The target is isoform 2 of beta-glucosidase 20.

Target sequence: MAQGCYDTGILPPNHCSYPFGNNCTGGNSTVEPYLFIHHNLLAHASAVRLYREKYQVAQKGIIGINMYSLWFYPLTDSAEDIGATERAKQFMYGWILHPLVFGDYPETIKKVVGSRLPFFSNHESELVTNAFDFIGLNHYSSVYTSNNNNVVKAPLQDLTADIATLFRGSKFVQICFYCVFF

Starting nanobody (VHH), numbered sequentially along the chain: EVQLVESGGGLVQPGGSLRLSCAASGRISDSYNPAWFRQAPGQEREFVAGILSIIGFSLYADSVRGRFTNSRDNSKNTLYLQMNSLRAEDTAVYYCAAIDDPNIKVILNPKGYDYWGQGTLVTVSS

This is the structural model for those sequences.
């Protein structure tokens, strides 16, 4: 969802920016995918705190997060493809899970994205940490992963360039579900 | 029932390396999530490293990131913790733990884990 809605602009609200997307309704492909996830983590965490404070004792329910997942295999045994596989795992899983477990983004993403990545204040870090009773994982498909050697370092970088990874052998689909409602 | 037995602890100099093993016996599924915890004298158990097995994703405490690597050999039902660049503050009893899938409540909290080994002592001193 972050990539389609705010990087490439192929999904509503069709946010993107040149040169990363066409026919954009507005937006900035270099930062908006990261802002989208950051705000969704905070919104999810706020909903979890509300549920635990006001409803969970009486309803005896659990609240968590559901993630669509791909199983990543390196295309070759080269160091480049193994590294790209780990980077893909960080952007697929670590980007969401690391804040929920540790209250901060993974170092891998911080290094690649730099100042375009939002930060958690001390309050926000406390808010997101442990903001789940369970983690649901929907295994969607398996993909072969290779390093994208054609990523040119440029003044503007988007999410696709930051990942620097190519996928083969299956569809890659980003779907974001919130487990908060219900 | 799952039983976990750690091994590979010992005395090592600062900067050295050790590899811990956790042999798992009994009924283990690919969906169970293993973790390593450690406990220094007078301290509470702390999370070191864990694996979300269904996606093969490893999480590490900040204190060990870049120095420790966990891994899993499903053919041997064995978990490993490769510990490099060891420091005096790494001295602790290391515990292997596991939680049954699908409901991981808190990866960092030892109270969320159903199965525990007996521990293996790692001492880092000159």
């Amino acid at each position: 969802m972050a990539q389609g809605c705010y990087d490439t602009g192929i999904l509503p609200p069709n946010h993107c920016s040149y040169p990363f997307g066409n026919n954009c309704t507005g937006g900035n492909s270099t930062v908006e995918p990261y802002l989208f996830i950051h705000h969704n983590l905070l919104a999810h965490a706020s909903a979890v705190r509300l549920y635990r404070e006001k409803y969970q004792v009486a309803q005896k329910g659990i609240i968590g997060i559901n993630m669509y997942s791909l199983w990543f295999y390196p295309l070759t045994d080269s160091a480049e493809d193994i590294g790209a596989t780990e980077r893909a795992k960080q952007f697929m899983y670590g980007w969401i899970l690391h804040p929920l477990v540790f209250g901060d983004y993974p170092e891998t993403i911080k290094k690649v994205v730099g100042s375009r990545l939002p930060f958690f204040s001390n309050h926000e870090s406390e808010l997101v940490t442990n903001a789940f009773d369970f983690i649901g994982l929907n295994h969607y498909s398996s993909v072969y992963t290779s390093n994208n050697n054609n990523v040119v370092k440029a003044p503007l970088q988007d999410l696709t360039a930051d990942i620097a990874t190519l996928f083969r052998g299956s569809k890659f689909v980003q779907i974001c579900f919130y487990c908060v409602f219900f | 029932e799952v039983q976990l037995v750690e091994s590979g602890g010992g005395l090592v100099q600062p900067g050295g390396s050790l590899r811990l093993s956790c042999a798992a016996s009994g009924r283990i599924s690919d969906s169970y999530n293993p973790a390593w915890f450690r406990q220094a004298p007078g301290q509470e158990r702390e999370f070191v490293a864990g694996i979300l097995s269904i996606i093969g994703f490893s999480l590490y405490a900040d204190s060990v990131r870049g120095r420790f690597t966990n891994s899993r050999d499903n053919s041997k039902n064995t978990l490993y913790l490769q510990m490099n660049s060891l420091r005096a503050e790494d001295t602790a009893v290391y515990y292997c733990a596991a939680i049954d899938d699908p409901n991981i409540k808190v990866i960092l909290n030892p109270k969320g884990y159903d199965y525990w080994g007996q521990g293996t002592l790692v001492t880092v001193s000159s």

All structures here are computed models of the complex, and the binding outcomes are predictions drawn from them rather than measurements.

## Trial 1: L52T and L108P

Per the model, binding after L52T and L108P moved downward from the reference, initially the starting design. L52 in CDR2 had only grazed the target's L97, while L108 in CDR3 had rested against the target's helical V101 and F102. The variant could not be placed confidently. Proline may have weakened that hydrophobic contact or constrained the loop, but the two mutations were not tested separately.

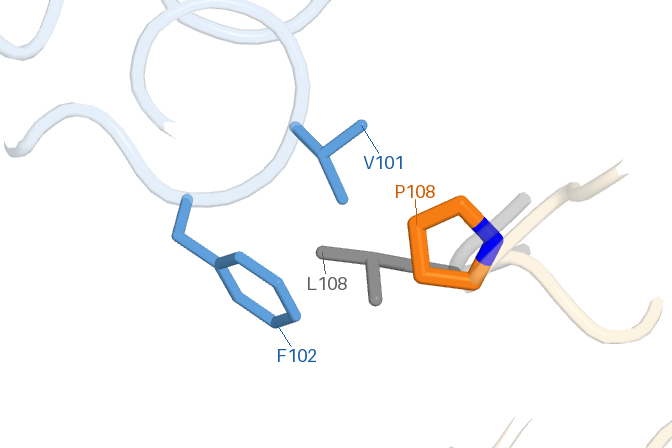
L108P near the target's V101 and F102, with the variant laid onto the earlier pose (old side chain gray, new one orange, target residues blue). Throughout, dashed lines are the polar contacts of just the one model drawn; the description keeps to bonds found in a majority of the models.

## Trial 2: I55L and G56D

Predicted binding to the target improved after I55L and G56D, both in CDR2. I55 had contacted the target's helical Y93, and leucine also reached L137 on a strand. D56 kept glycine's backbone hydrogen bond to the target's K89 and added a salt bridge to the same lysine. The pose shifted, bringing framework R65 against the target's E107. Broader hydrophobic contact and charge pairing could each have helped. This variant became the reference.

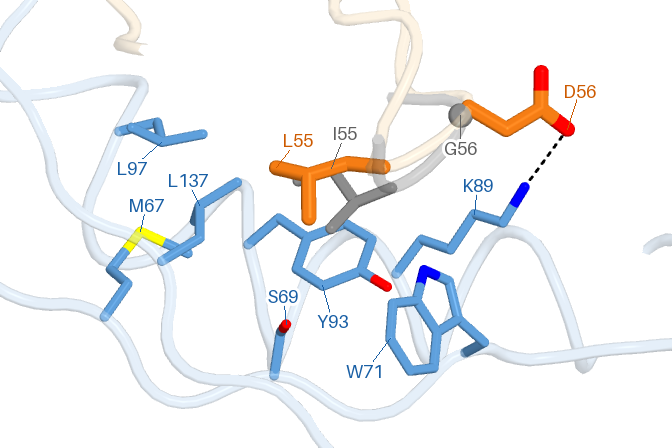
I55L and G56D, with target residues including K89, Y93 and L137.

## Trial 3: L59F and K105R

The mutant carrying L59F and K105R showed diminished binding in the model. In CDR2, L59 had contacted the target's F102, and phenylalanine extended this to L97 and V101, while the binder's F57 lost its contact with L97. In CDR3, R105 only brushed the target's F132 and D133, as lysine had, though I104 gained contact with F132 and I107 with V101. The new ring may have crowded F57, but neither mutation could be singled out.

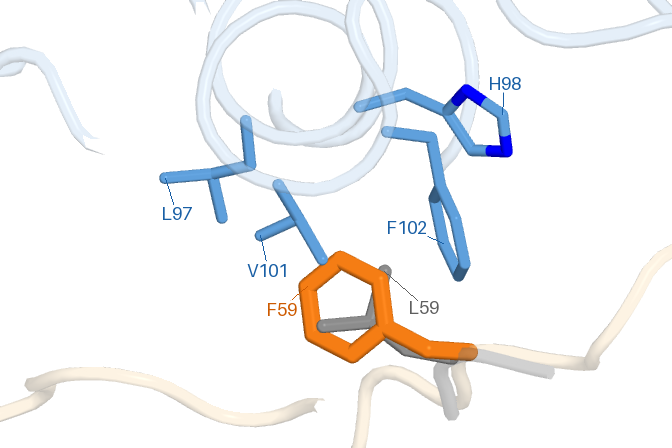
L59F beside the target's L97, H98, V101 and F102.

## Trial 4: L55W and L59I

Predicted affinity following L55W and L59I decreased sharply relative to the reference. L55 had lain against the target's Y93 and L137, and L59 against F102; the variant had no reliable pose. Tryptophan is much bulkier than leucine, and isoleucine branches closer to the backbone, so either could have disturbed the fit of CDR2.

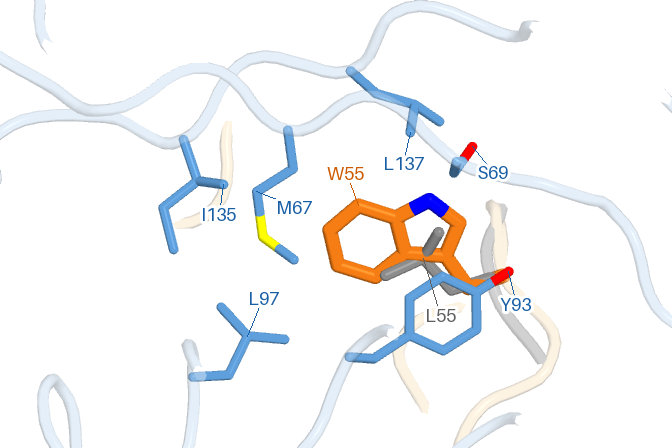
L55W among target residues including Y93, L97, I135 and L137.

## Trial 5: L55H and I104W

With L55H and I104W, predicted affinity was severely compromised. L55 had contacted the target's Y93 and L137, and I104 in CDR3 had contacted I135 on a target strand. The model did not settle on a convincing complex. Both mutations put rings where aliphatic side chains had met hydrophobic surface, and this trial alone could not apportion the loss.

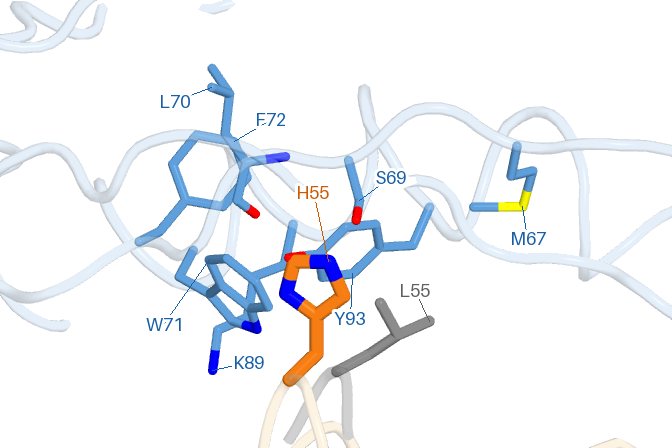
L55H with the variant laid onto the earlier pose, near target residues including S69, W71, K89 and Y93.

## Trial 6: L59V

Per the model, binding after L59V moved neither up nor down to any clear degree. The binder adopted a different pose, in which valine met the target's V101 and F132 instead of leucine's partner, F102. The smaller side chain apparently found comparable hydrophobic contact, and the reference was retained.

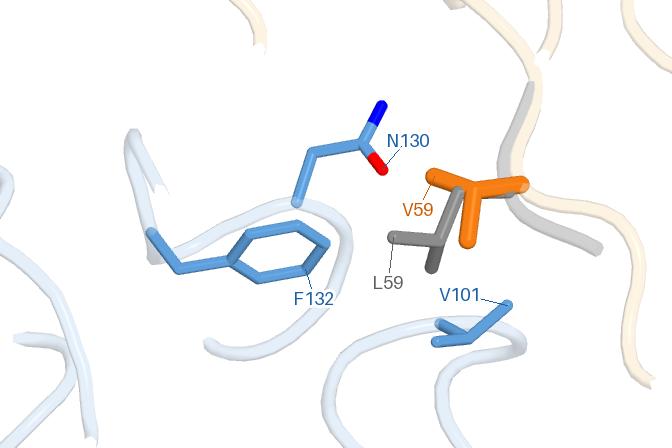
L59V near the target's V101, N130 and F132, with the old binder laid onto the new pose.

## Trial 7: I54F

Computed binding to the target was reduced after I54F. This CDR2 residue contacted the target's L137 both before and after, so the contacts did not explain the decline. A rigid aromatic ring may have fitted that spot less well than an aliphatic chain.

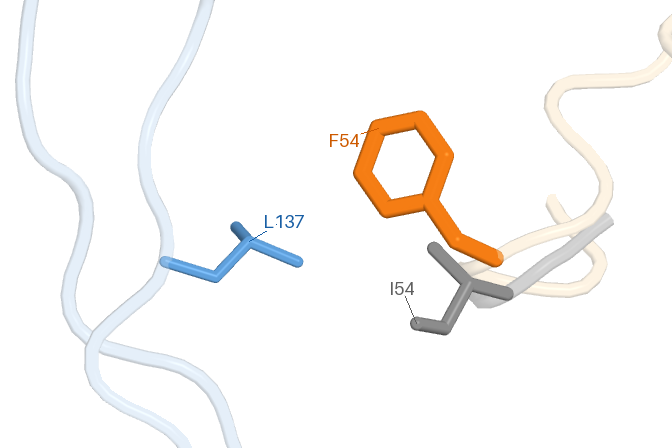
I54F next to the target's L137.

## Trial 8: L55H

The L55H mutant showed greatly diminished predicted binding. In a different pose, histidine kept contact with the target's Y93 but lost L137. Its flat, polar ring was probably a poor substitute for leucine between those residues. L55H alone was therefore enough for a large loss, which left the effect of I104W in trial 5 unknown.

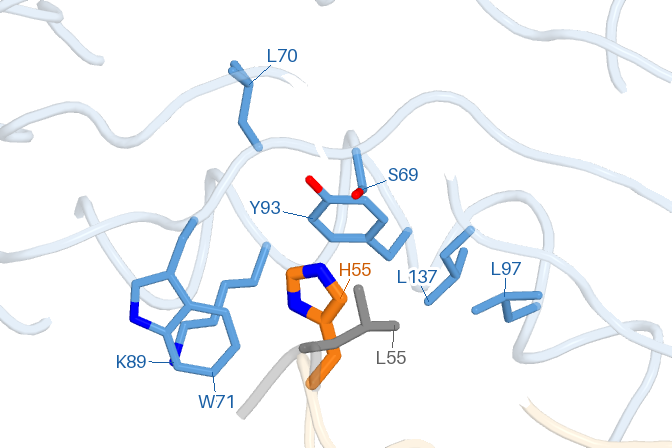
L55H with target residues including W71, Y93, L97 and L137.

## Trial 9: L55E

Modeled affinity following L55E decreased steeply. Leucine's contacts with the target's Y93 and L137 gave way to a complex too uncertain to interpret. A carboxylate is costly to bury against hydrophobic side chains, which may explain why an acid was accepted at position 56, where it paired with the target's K89, but not here.

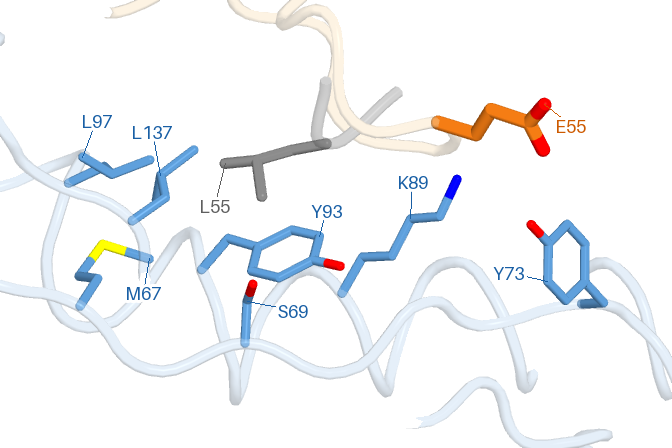
L55E with the variant laid onto the earlier pose, near target residues including K89, Y93, L97 and L137.

## Trial 10: I54P and F57V

Predicted affinity was compromised by I54P and F57V. I54 had contacted the target's L137, and F57 in CDR2 had lain along a target helix at K89, Q90, Y93, G94 and L97. In the new pose, proline met W71 and Y93, while valine reached only F102. Losing the ring's broad coverage was a plausible cause, although proline could also have reshaped the loop.

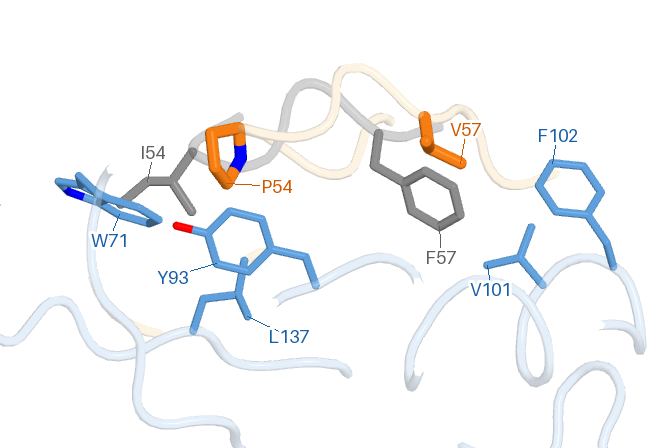
I54P and F57V with the target's W71, Y93, V101, F102 and L137, with the old binder laid onto the new pose.

## Trial 11: L59W

Per the model, binding after L59W moved downward. The pose changed, and tryptophan touched the target's V101 in place of F102. Given that valine was tolerated and the variant containing L59F was worse, position 59 appeared better suited to modest aliphatic side chains than to large rings.

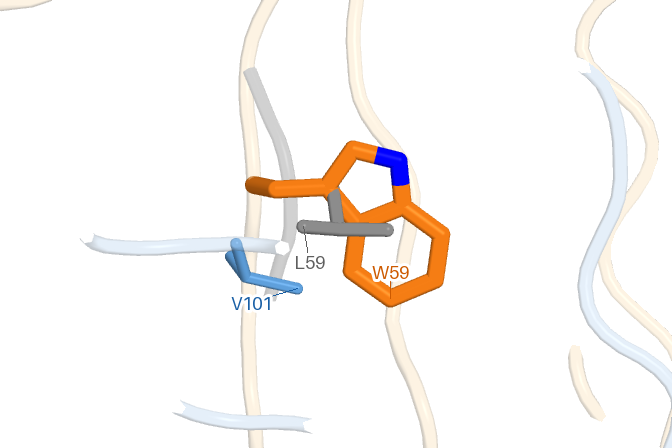
L59W beside the target's V101, with the old binder laid onto the new pose.

## Trial 12: L55F

Predicted binding to the target was heavily reduced after L55F. Phenylalanine contacted the target's Y93 and L137 just as leucine had, so the contacts gave no reason for the drop. Along with the other substitutions here, this suggested that position 55 needed an aliphatic shape of about leucine's size, and that hydrophobicity alone was insufficient.

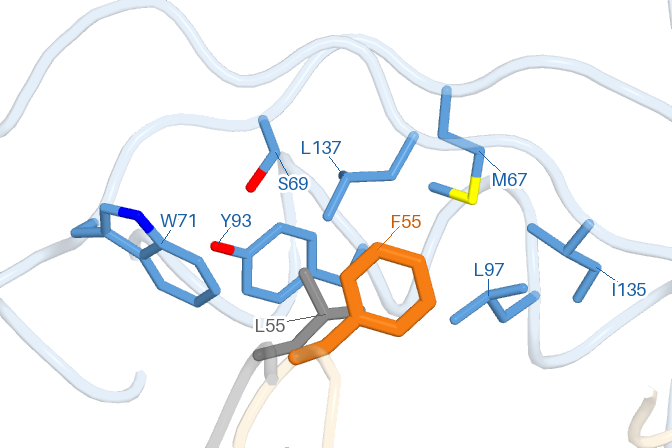
L55F among target residues including W71, Y93, L97 and L137.

## Trial 13: N103L

In the N103L mutant, computed binding was roughly preserved. N103 in CDR3 had made only marginal contact with the target's F134. In a different pose, L103 formed a backbone-to-backbone hydrogen bond with the target's L137 and rested against N138. Such a bond does not require a leucine side chain, and the new arrangement offered no clear advantage, so the reference stayed.

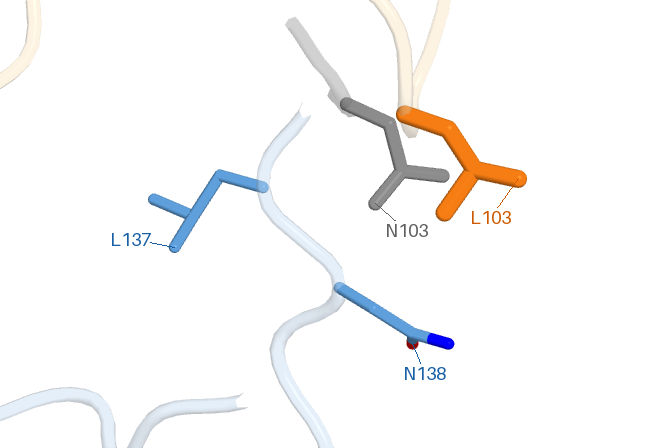
N103L near the target's L137 and N138, with the old binder laid onto the new pose.

## Trial 14: I54M

Predicted affinity following I54M increased over the reference. Methionine contacted the target's L137, as isoleucine had, so no new partner accounted for the gain. Its flexible, unbranched chain may have adapted to the site better than either isoleucine or phenylalanine. I54M joined I55L and G56D in the new reference.

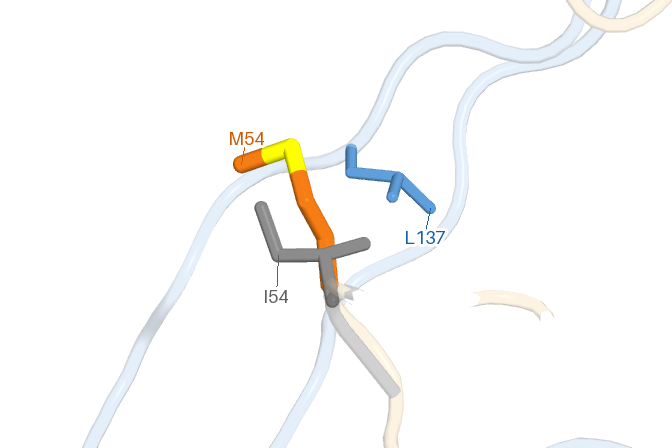
I54M next to the target's L137.

## Trial 15: I104S

With I104S, modeled affinity was compromised. Isoleucine's contact with the target's I135 was lost, and in a different pose serine made a backbone-to-backbone hydrogen bond with L137. That bond apparently did not compensate for removing a hydrophobic side chain from the strand surface.

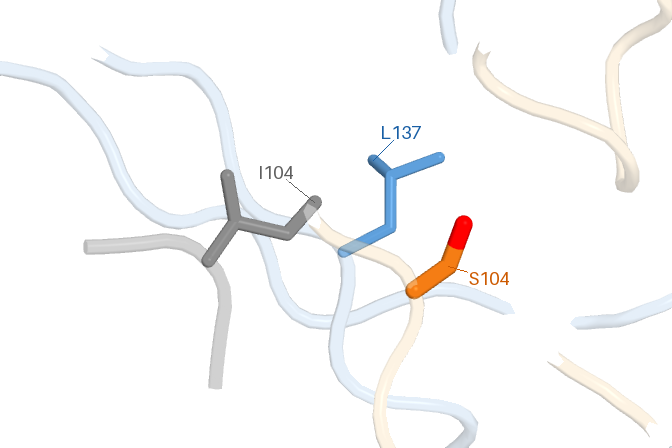
I104S near the target's L137, with the old binder laid onto the new pose.

## Trial 16: I104L

Per the model, binding after I104L moved upward. Leucine kept the contact with the target's I135 and also reached L137. The neighboring N103 traded its contact with the target's F134 for a backbone-to-backbone hydrogen bond with I135. Moving the side-chain branch outward may have seated CDR3 better along the strand while keeping the hydrophobic contact that serine lacked. I104L was carried into the reference.

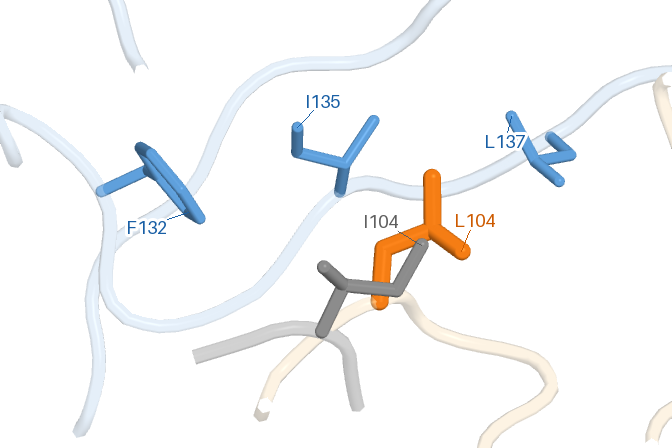
I104L with the target's F132, I135 and L137.

## Trial 17: D101S

Predicted binding to the target was reduced after D101S. Neither residue at this CDR3 position made a stable contact with the target, yet the neighbors changed. N103 lost its backbone hydrogen bond to the target's I135, L104 lost contact with L137, and K105 moved from F134 to the loop residues F132 and D133. D101 may have helped hold CDR3 in shape, and it was retained.

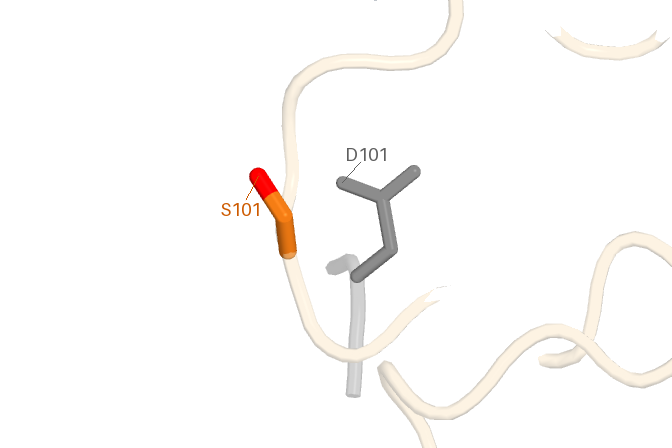
D101S, with no target residue close enough to be drawn.

## Final design and target preferences

The best design came from trial 16 and carried I54M, I55L, G56D and I104L. It was predicted to bind far better than the starting design, with moderate confidence in the modeled interface.

Final sequence: EVQLVESGGGLVQPGGSLRLSCAASGRISDSYNPAWFRQAPGQEREFVAGILSMLDFSLYADSVRGRFTNSRDNSKNTLYLQMNSLRAEDTAVYYCAAIDDPNLKVILNPKGYDYWGQGTLVTVSS

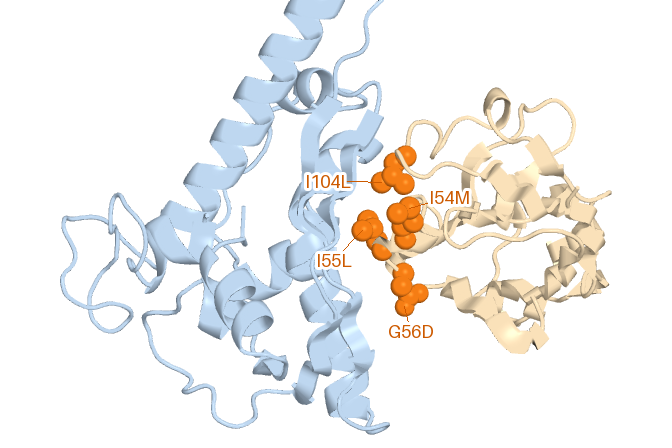
The whole final complex, with the target pale blue, the binder pale orange and the side chains that differ from the start as orange spheres.

The predictions favored largely hydrophobic coverage of the target's helical surface from K89 to F102 and the nearby strand residues I135 and L137. In CDR2, this meant leucine at 55 against the target's Y93 and L137, phenylalanine at 57 along the helix, and leucine or valine at 59. Aspartate at 56 paired with the target's K89 and touched W71, although its benefit was never separated from that of I55L. Methionine was preferred at 54, though it was not among the final model's main contacts.

In CDR3, the models favored leucine at 104 against the target's I135 and L137, with the backbone of N103 hydrogen-bonded to I135. K105 lay against the target's F134, I107 against V101 and F132, and L108 against V101 and F102; these were kept without being tested individually.

The predictions argued most strongly against rings or an acid at binder position 55. They also disfavored phenylalanine at 54, tryptophan at 59, serine at 104 and serine in place of the seemingly supportive D101. Prolines at 54 and 108 and valine at 57 were suspect, but appeared only in paired mutations. Overall, the modeled target preferred well-fitted aliphatic side chains to added bulk.